# Editing a nanobody against a lysidine-tRNA(Ile) synthetase C-terminal domain-containing protein

The starting design is a 126-residue nanobody that lies along two strands of its target, a lysidine-tRNA(Ile) synthetase C-terminal domain-containing protein from Bacteroidota. All structures and outcomes here come from computation, not measurement.

Target sequence: MFVDENALQFPLILRTKQNGDKFIPLGMKGFKKISDYFIDEKVPLHLKSDIPILVNGNGEVIWIAGMRQDNRYKLTKATKKVAIFELENY

Starting nanobody: QVQLQESGGGLVAAGGSLRLSCAASGNLSGLWQVGWYRQAPGKERELVASIIARFFRLYADSVKGRFTISRDNAKNTVYLAMASLKPEDTAVYYCAASRAPKGRQIVVLDGNYDYWGQGTQVTVSS

Backbone model:
């Protein structure tokens, strides 16, 4: 997952979904609850509690790890330096 | 108390490979984030790669696909496998590590680490 370094507010938080979590899926303009996103993507119930959510220091969701980036965190023409986040199997 | 010692640096031809090692004395299991930074002459220190909580990785764009960070807790060692090396990779490489803040969630730090190694020189000839 590619993100503009200047959009990041450290420290970031890596956690599982909490009630009411929402993000703007890449390519979309409106908010979507992460719970609704998991239903639409047909995520099995037993995996929903294991999927990491990367959260910016300002409280915004950046990335549903391995699945979908938030549209607010995509690269732009103004991007000078890029960070790459990678989820590894464990 | 944790002490970090880098090894594996040296001179290598462009297109070549090296593997850096960062050996930790003390309890590595308490270390939350371990990373590699580099500094070339006349430049600021920059992130190369870091590993958080054994499964989450952060890379600088300039090294993605060429460098791989890994961790072996049994040996108290973190590795940086470097492939397809370029002259612009020439720098002193530093290992750095931090403990998580008490109590909770997986945090991702930028550059503000508790422990730093002394550095190892990597020189890539053209």
């Amino acid at each position: 997952m590619f993100v503009d370094e200047n959009a990041l507010q450290f420290p970031l938080i890596l956690r599982t979904k909490q009630n009411g979590d929402k993000f703007i899926p890449l390519g979309m303009k409106g908010f979507k609850k992460i719970s609704d996103y998991f239903i639409d993507e047909k995520v099995p119930l037993h995996l929903k509690s294991d999927i990491p959510i990367l959260v910016n220091g300002n409280g915004e969701v950046i990335w549903i790890a391995g699945m979908r980036q938030d549209n607010r965190y995509k690269l732009t023409k103004a991007t000078k330096k890029v960070a790459i986040f990678e989820l590894e199997n464990y | 108390q944790v002490q970090l010692q880098e090894s594996g640096g040296g001179l290598v031809a462009a297109g070549g490979s090296l593997r850096l090692s960062c050996a930790a004395s003390g309890n590595l299991s308490g270390l939350w984030q371990v990373g590699w930074y580099r500094q070339a002459p006349g430049k600021e220190r920059e992130l190369v790669a870091s590993i958080i909580a054994r499964f989450f990785r952060l890379y600088a764009d300039s090294v993605k696909g060429r460098f791989t960070i890994s961790r072996d807790n049994a040996k108290n060692t973190v590795y940086l496998a470097m492939a397809s090396l370029k002259p612009e990779d020439t720098a002193v490489y530093y290992c750095a590590a931090s403990r998580a803040p008490k109590g909770r969630q997986i945090v991702v730090l930028d550059g503000n680490y508790d422990y730093w190694g002394q550095g190892t020189q990597v020189t890539v000839s053209s």

Residues are numbered sequentially along each chain, without an antibody numbering scheme.

In the binder's CDR2, Phe55, Arg57 and Tyr59 form backbone hydrogen bonds with target Glu88, Glu86 and Ile84, respectively. In CDR3, Ile106 and Val108 pair likewise with target Leu14 and Leu12. Binder Phe56 rests against target Leu14, Leu54, Trp63 and Phe85, while framework residues Asp61 and Lys64 meet the strand running from target Val82 to Glu86.

Each trial edits the parent, meaning the best design so far, and is compared with it.

## Trial 1: Arg104Asn

Arg104Asn, in CDR3, is strongly disfavored by the calculation. Arg104 has no steady contact with the target, yet the variant cannot be placed reliably, so the contacts do not explain the loss. The arginine may support the loop's shape. The starting design remains the parent.

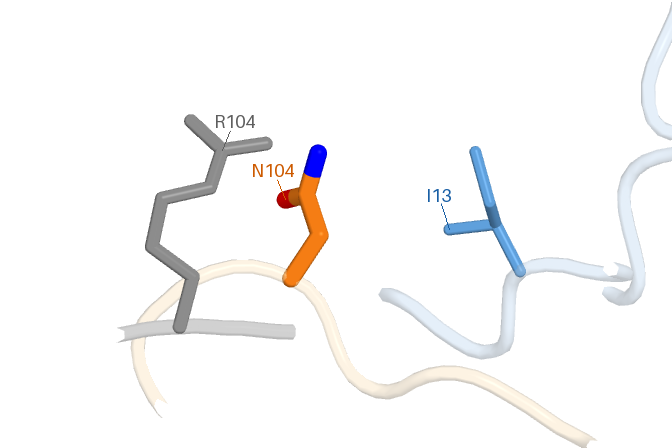
Arg104Asn near target Ile13, with the old side chain in gray, the new one in orange and target residues in blue. Throughout, dashed lines are the polar contacts of just the one model drawn; the discussion ignores those that don't recur across predictions.

## Trial 2: Phe56Ile

Phe56Ile, in CDR2, leaves the calculation indifferent. The smaller isoleucine keeps target Leu14 but gives up Leu54, Trp63 and Phe85, while binder Phe55 gains a contact with target Pro52. This hydrophobic patch apparently does not require an aromatic ring. The edit is not kept.

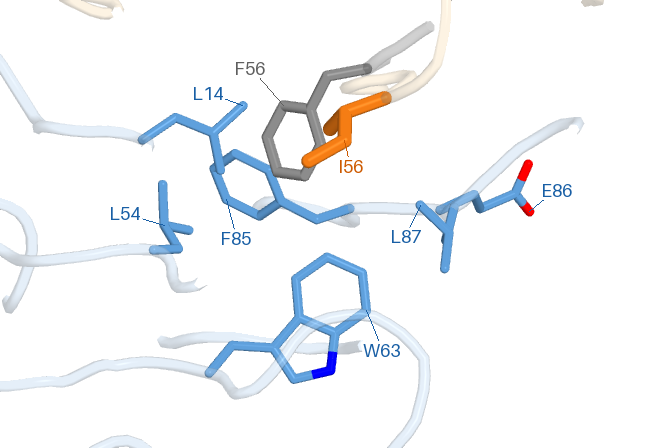
Phe56Ile among target Leu14, Leu54, Trp63 and Phe85.

## Trial 3: Phe55Arg, Arg57Lys and Asp110Arg

The calculation favors the combination of Phe55Arg and Arg57Lys in CDR2 with Asp110Arg in CDR3. Arg55 gives up the phenylalanine's contacts with target Leu14 and Tyr90, keeps Leu87, and lies against Glu88. Lys57 forms a salt bridge with Glu88, which Arg57 merely touched, and both positions retain their backbone hydrogen bonds. Arg110 stays against target Phe10 and adds a salt bridge to Glu5.

Better charge pairing with these acidic residues is a plausible reason, though no single edit can be credited. This variant becomes the parent.

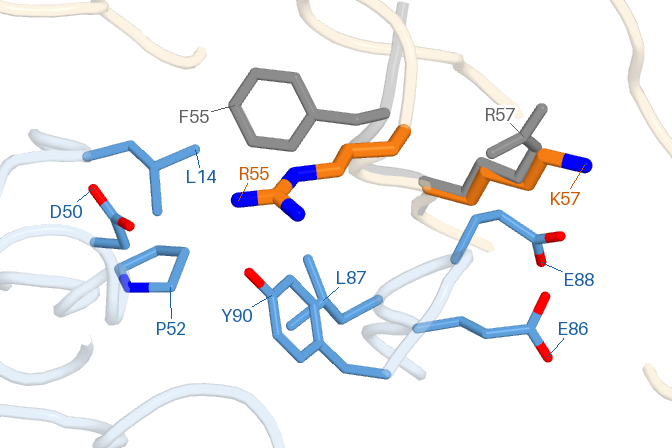
Phe55Arg and Arg57Lys with target Asp50, Glu86, Leu87 and Glu88.

## Trial 4: Phe56Ile, Gln105Glu and Val108Ile

Together, Phe56Ile, Gln105Glu and Val108Ile are neither favored nor disfavored. Ile56 touches target Leu14, Phe85 and Leu87, losing Leu54 and Trp63. In CDR3, Glu105 adds target Arg15 to the existing Ile13 contact, without a salt bridge, and Ile108 holds target Leu12 as valine did. Binder Arg55 leaves target Leu87 for Pro52 and a hydrogen bond to the Asp50 backbone. The rearrangement brings no net gain, and the parent stands.

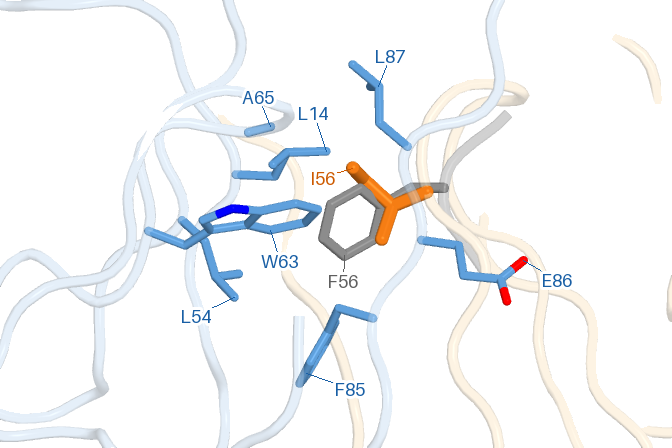
Phe56Ile with target Leu14, Leu54, Trp63, Phe85 and Leu87.

## Trial 5: Val107Ile and Val108Ile

Val107Ile with Val108Ile, both in CDR3, makes no appreciable difference to the calculation. Position 107 still touches target Pro11, and position 108 keeps its backbone and side-chain contacts with Leu12. Valine and isoleucine are both β-branched and suit an extended strand, and the added carbons find no new partner. Neither edit is carried forward.

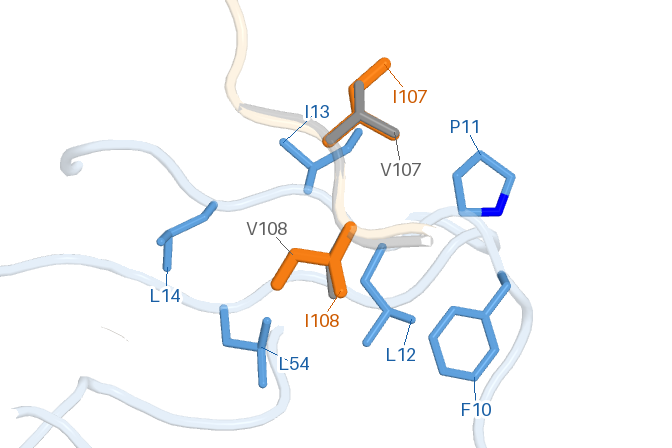
Val107Ile and Val108Ile beside target Pro11, Leu12 and Ile13.

## Trial 6: Val107Ile

Val107Ile alone is also neutral. Either side chain rests against target Pro11, which suggests that valine already supplies what this contact needs. The parent is unchanged.

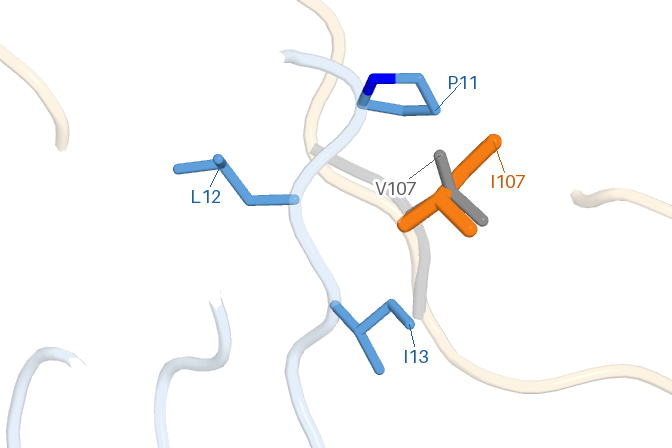
Val107Ile beside target Pro11, Leu12 and Ile13.

## Trial 7: Lys57Ser

The calculation strongly disfavors Lys57Ser. In the parent, Lys57 pairs its backbone with target Glu86 and its charge with Glu88; with serine, no dependable binding arrangement emerges. Serine could in principle make the same backbone bond, so the likelier loss is a side chain long and positive enough to engage Glu88. Lys57 stays.

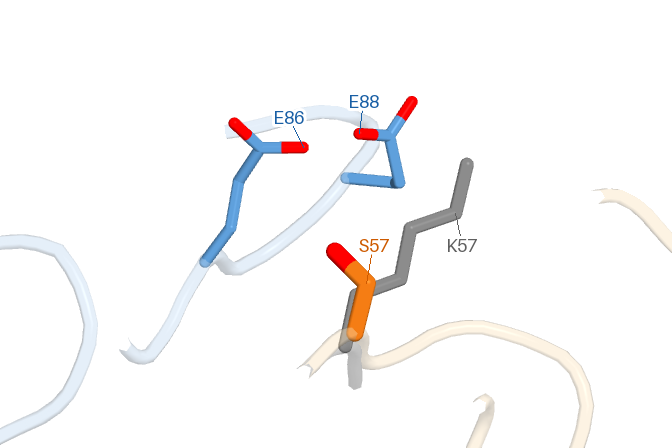
Lys57Ser superimposed on the parent's pose, with target Glu86 and Glu88.

## Trial 8: Phe56Arg

Phe56Arg is heavily disfavored by the calculation. The phenylalanine sits among target Leu14, Leu54, Trp63 and Phe85, and the variant's position on the target becomes uncertain. Forcing a charged group into these nonpolar surroundings probably costs hydration with nothing offered in return. The edit is dropped.

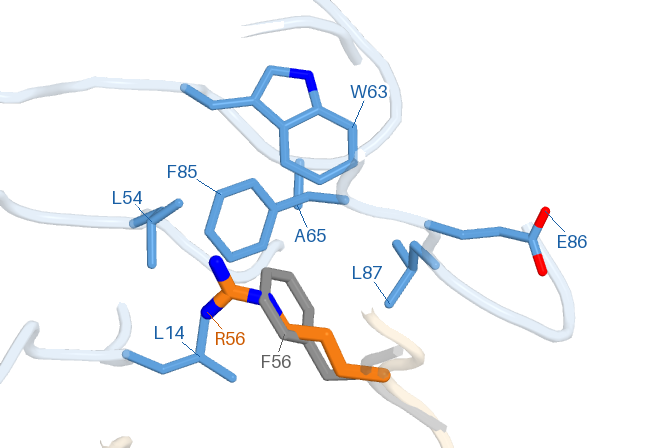
Phe56Arg superimposed on the parent's pose, with target Leu14, Leu54, Trp63 and Phe85.

## Trial 9: Phe56His

Phe56His, too, is strongly disfavored. The contacts of Phe56 again give way to a complex that cannot be modelled with confidence. Histidine keeps a flat ring but carries polar nitrogens. Since isoleucine is tolerated, hydrophobicity seems to matter more here than ring shape. The parent is retained.

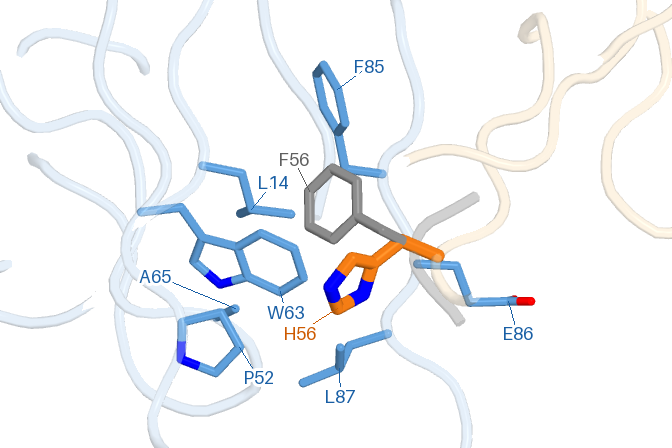
Phe56His superimposed on the parent's pose, with target Leu14, Trp63 and Phe85.

## Trial 10: Phe56Ile and Pro101Gln

Phe56Ile combined with Pro101Gln in CDR3 is strongly favored by the calculation. Ile56 keeps target Leu14 and Trp63, loses Leu54 and Phe85, and gains Leu87. Binder Arg55 moves from target Leu87 to Pro52 and the Asp50 backbone, while binder Ile106 loses its side-chain contact with Leu14. Neither residue at position 101 steadily touches the target.

The contacts do not readily explain the gain, because Phe56Ile and the same Arg55 shift appear in trial 4 without benefit. Removing proline may let CDR3 settle differently, but Pro101Gln is not tested alone, so the credit belongs to the pair. Both edits enter the new parent.

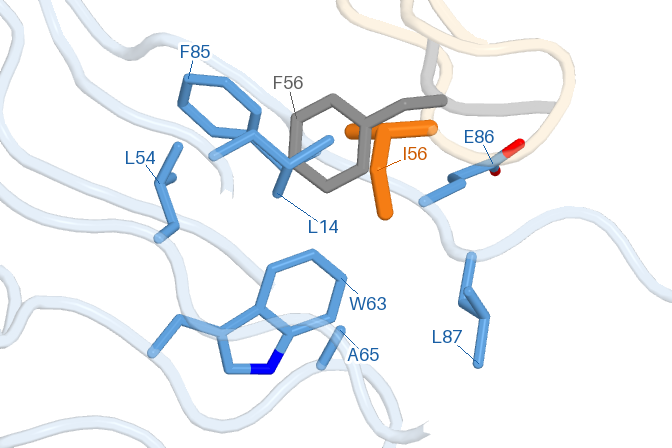
Phe56Ile with target Leu14, Trp63, Phe85 and Leu87.

## Trial 11: Val107Ile

On this parent, Val107Ile is once more neither favored nor disfavored. Target Pro11 remains its partner, so the recent edits appear to create no use for the larger side chain. Val107 stays.

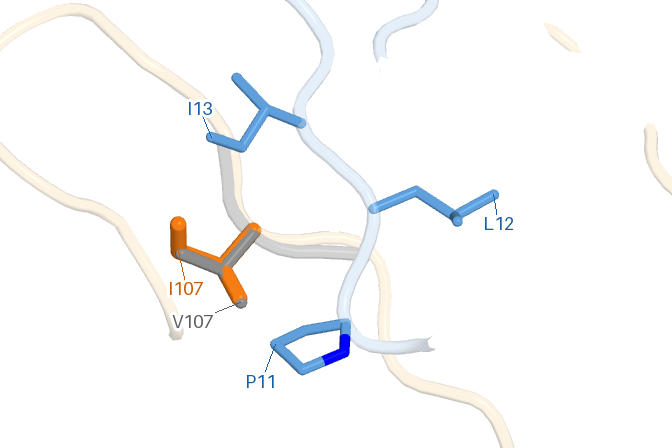
Val107Ile with target Pro11, Leu12 and Ile13.

## Trial 12: Arg110Met

The calculation shows no preference for or against Arg110Met in CDR3. In the current parent, Arg110 lies against target Phe10 without the earlier Glu5 salt bridge, and methionine preserves that contact. Positive charge therefore seems dispensable here. The edit is not adopted.

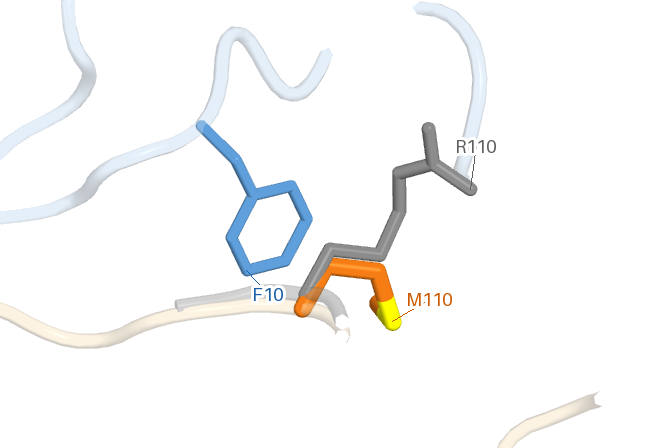
Arg110Met beside target Phe10.

## Trial 13: Lys57Trp and Lys102Glu

Lys57Trp in CDR2 with Lys102Glu in CDR3 is disfavored by the calculation. Trp57 keeps the backbone bond to target Glu86 and still lies against Glu88, but cannot form the salt bridge. Glu102 grazes target Ile13, where lysine had no steady contact. Elsewhere, binder Arg55 gains a salt bridge with target Asp50, and binder Tyr59 loses contact with Glu86.

The missing bridge to Glu88 is a plausible cost, although the charge reversal at position 102 could also contribute. Both edits are discarded.

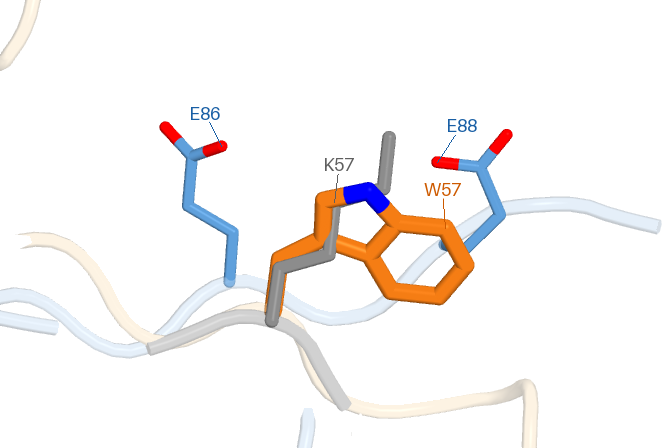
Lys57Trp with target Glu86 and Glu88.

## Trial 14: Tyr113Met

The calculation favors Tyr113Met, in CDR3. Neither side chain makes steady contact with the target, and the only addition is between binder Ile52 and target Leu14. The effect is presumably indirect, perhaps through the way CDR3 folds against the nanobody. This variant becomes the parent.

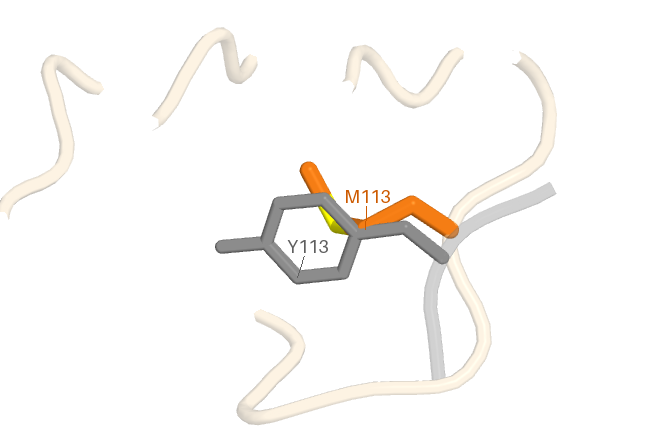
Tyr113Met, with no target residue near enough to be drawn.

## Trial 15: Tyr59Ser

Tyr59Ser, in CDR2, comes out level with the parent. Serine keeps the backbone bond to target Ile84 but loses the ring's contacts with Ile84 and Glu86. Neighbors may compensate, as binder Lys57 forms a salt bridge with Glu86 and binder Asp61 touches Ile84. The contact between binder Ile52 and target Leu14 disappears without net penalty, which cautions against using it to explain the previous gain. Tyr59 stays.

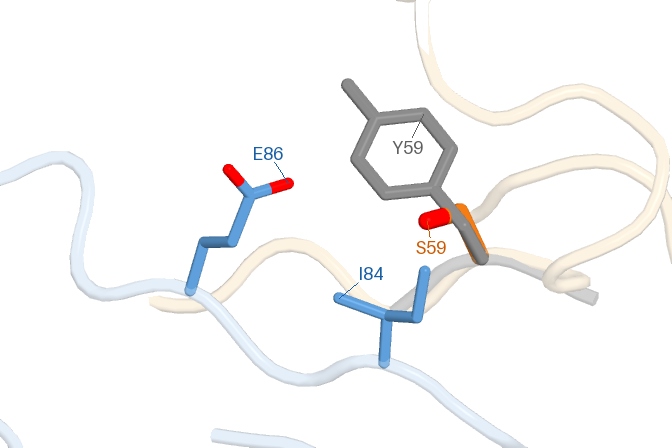
Tyr59Ser with target Ile84 and Glu86.

## Trial 16: Ile106Val and Val107Tyr

Ile106Val with Val107Tyr, both in CDR3, is neither favored nor disfavored by the calculation. Val106 retains the backbone bond to target Leu14, and Tyr107 reaches Ile13 as well as Pro11. The extra contact brings no net advantage, consistent with a segment that relies mainly on backbone pairing. The parent is unchanged.

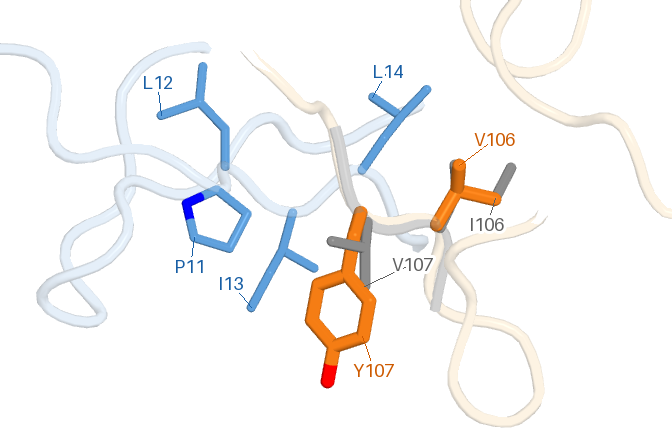
Ile106Val and Val107Tyr along target Pro11, Leu12, Ile13 and Leu14.

## The resulting design

The best design comes from trial 14 and carries Phe55Arg, Phe56Ile, Arg57Lys, Pro101Gln, Asp110Arg and Tyr113Met. The calculation strongly favors it over the start and models its interface with confidence.

Final nanobody: QVQLQESGGGLVAAGGSLRLSCAASGNLSGLWQVGWYRQAPGKERELVASIIARRIKLYADSVKGRFTISRDNAKNTVYLAMASLKPEDTAVYYCAASRAQKGRQIVVLRGNMDYWGQGTQVTVSS

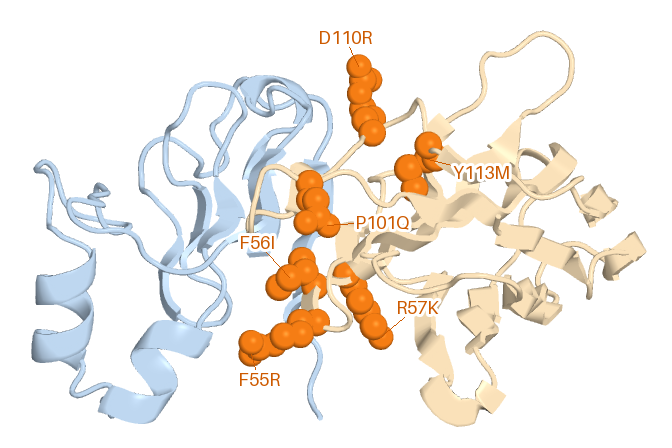
The final complex, with the target in pale blue, the binder in pale orange and side chains that differ from the start as orange spheres.

## What this target wants from a binder

The predictions favor backbone pairing along two stretches of the target. Binder positions 55, 57, 59 and 61 pair with target Glu88, Glu86, Ile84 and Val82, with binder Leu58 against target Phe85. Positions 106 and 108 pair with target Leu14 and Leu12. The side-chain changes tried at positions 59 and 106 to 108 make little difference, and either arginine or methionine serves at 110, against target Phe10.

The modelled interface is more selective at positions 56 and 57. Position 56 wants a hydrophobic residue, isoleucine or phenylalanine, against the patch around target Leu14; arginine and histidine are to be avoided. Position 57 is best served by a long, positive side chain that reaches target Glu88, and serine is strongly disfavored. Arginine at 55 complements target Asp50 in the final model, though it is never tested alone.

The predictions also favor attention to CDR3 residues with no steady target contact: keeping Arg104 rather than asparagine, using methionine at 113, and pairing Gln101 with Ile56.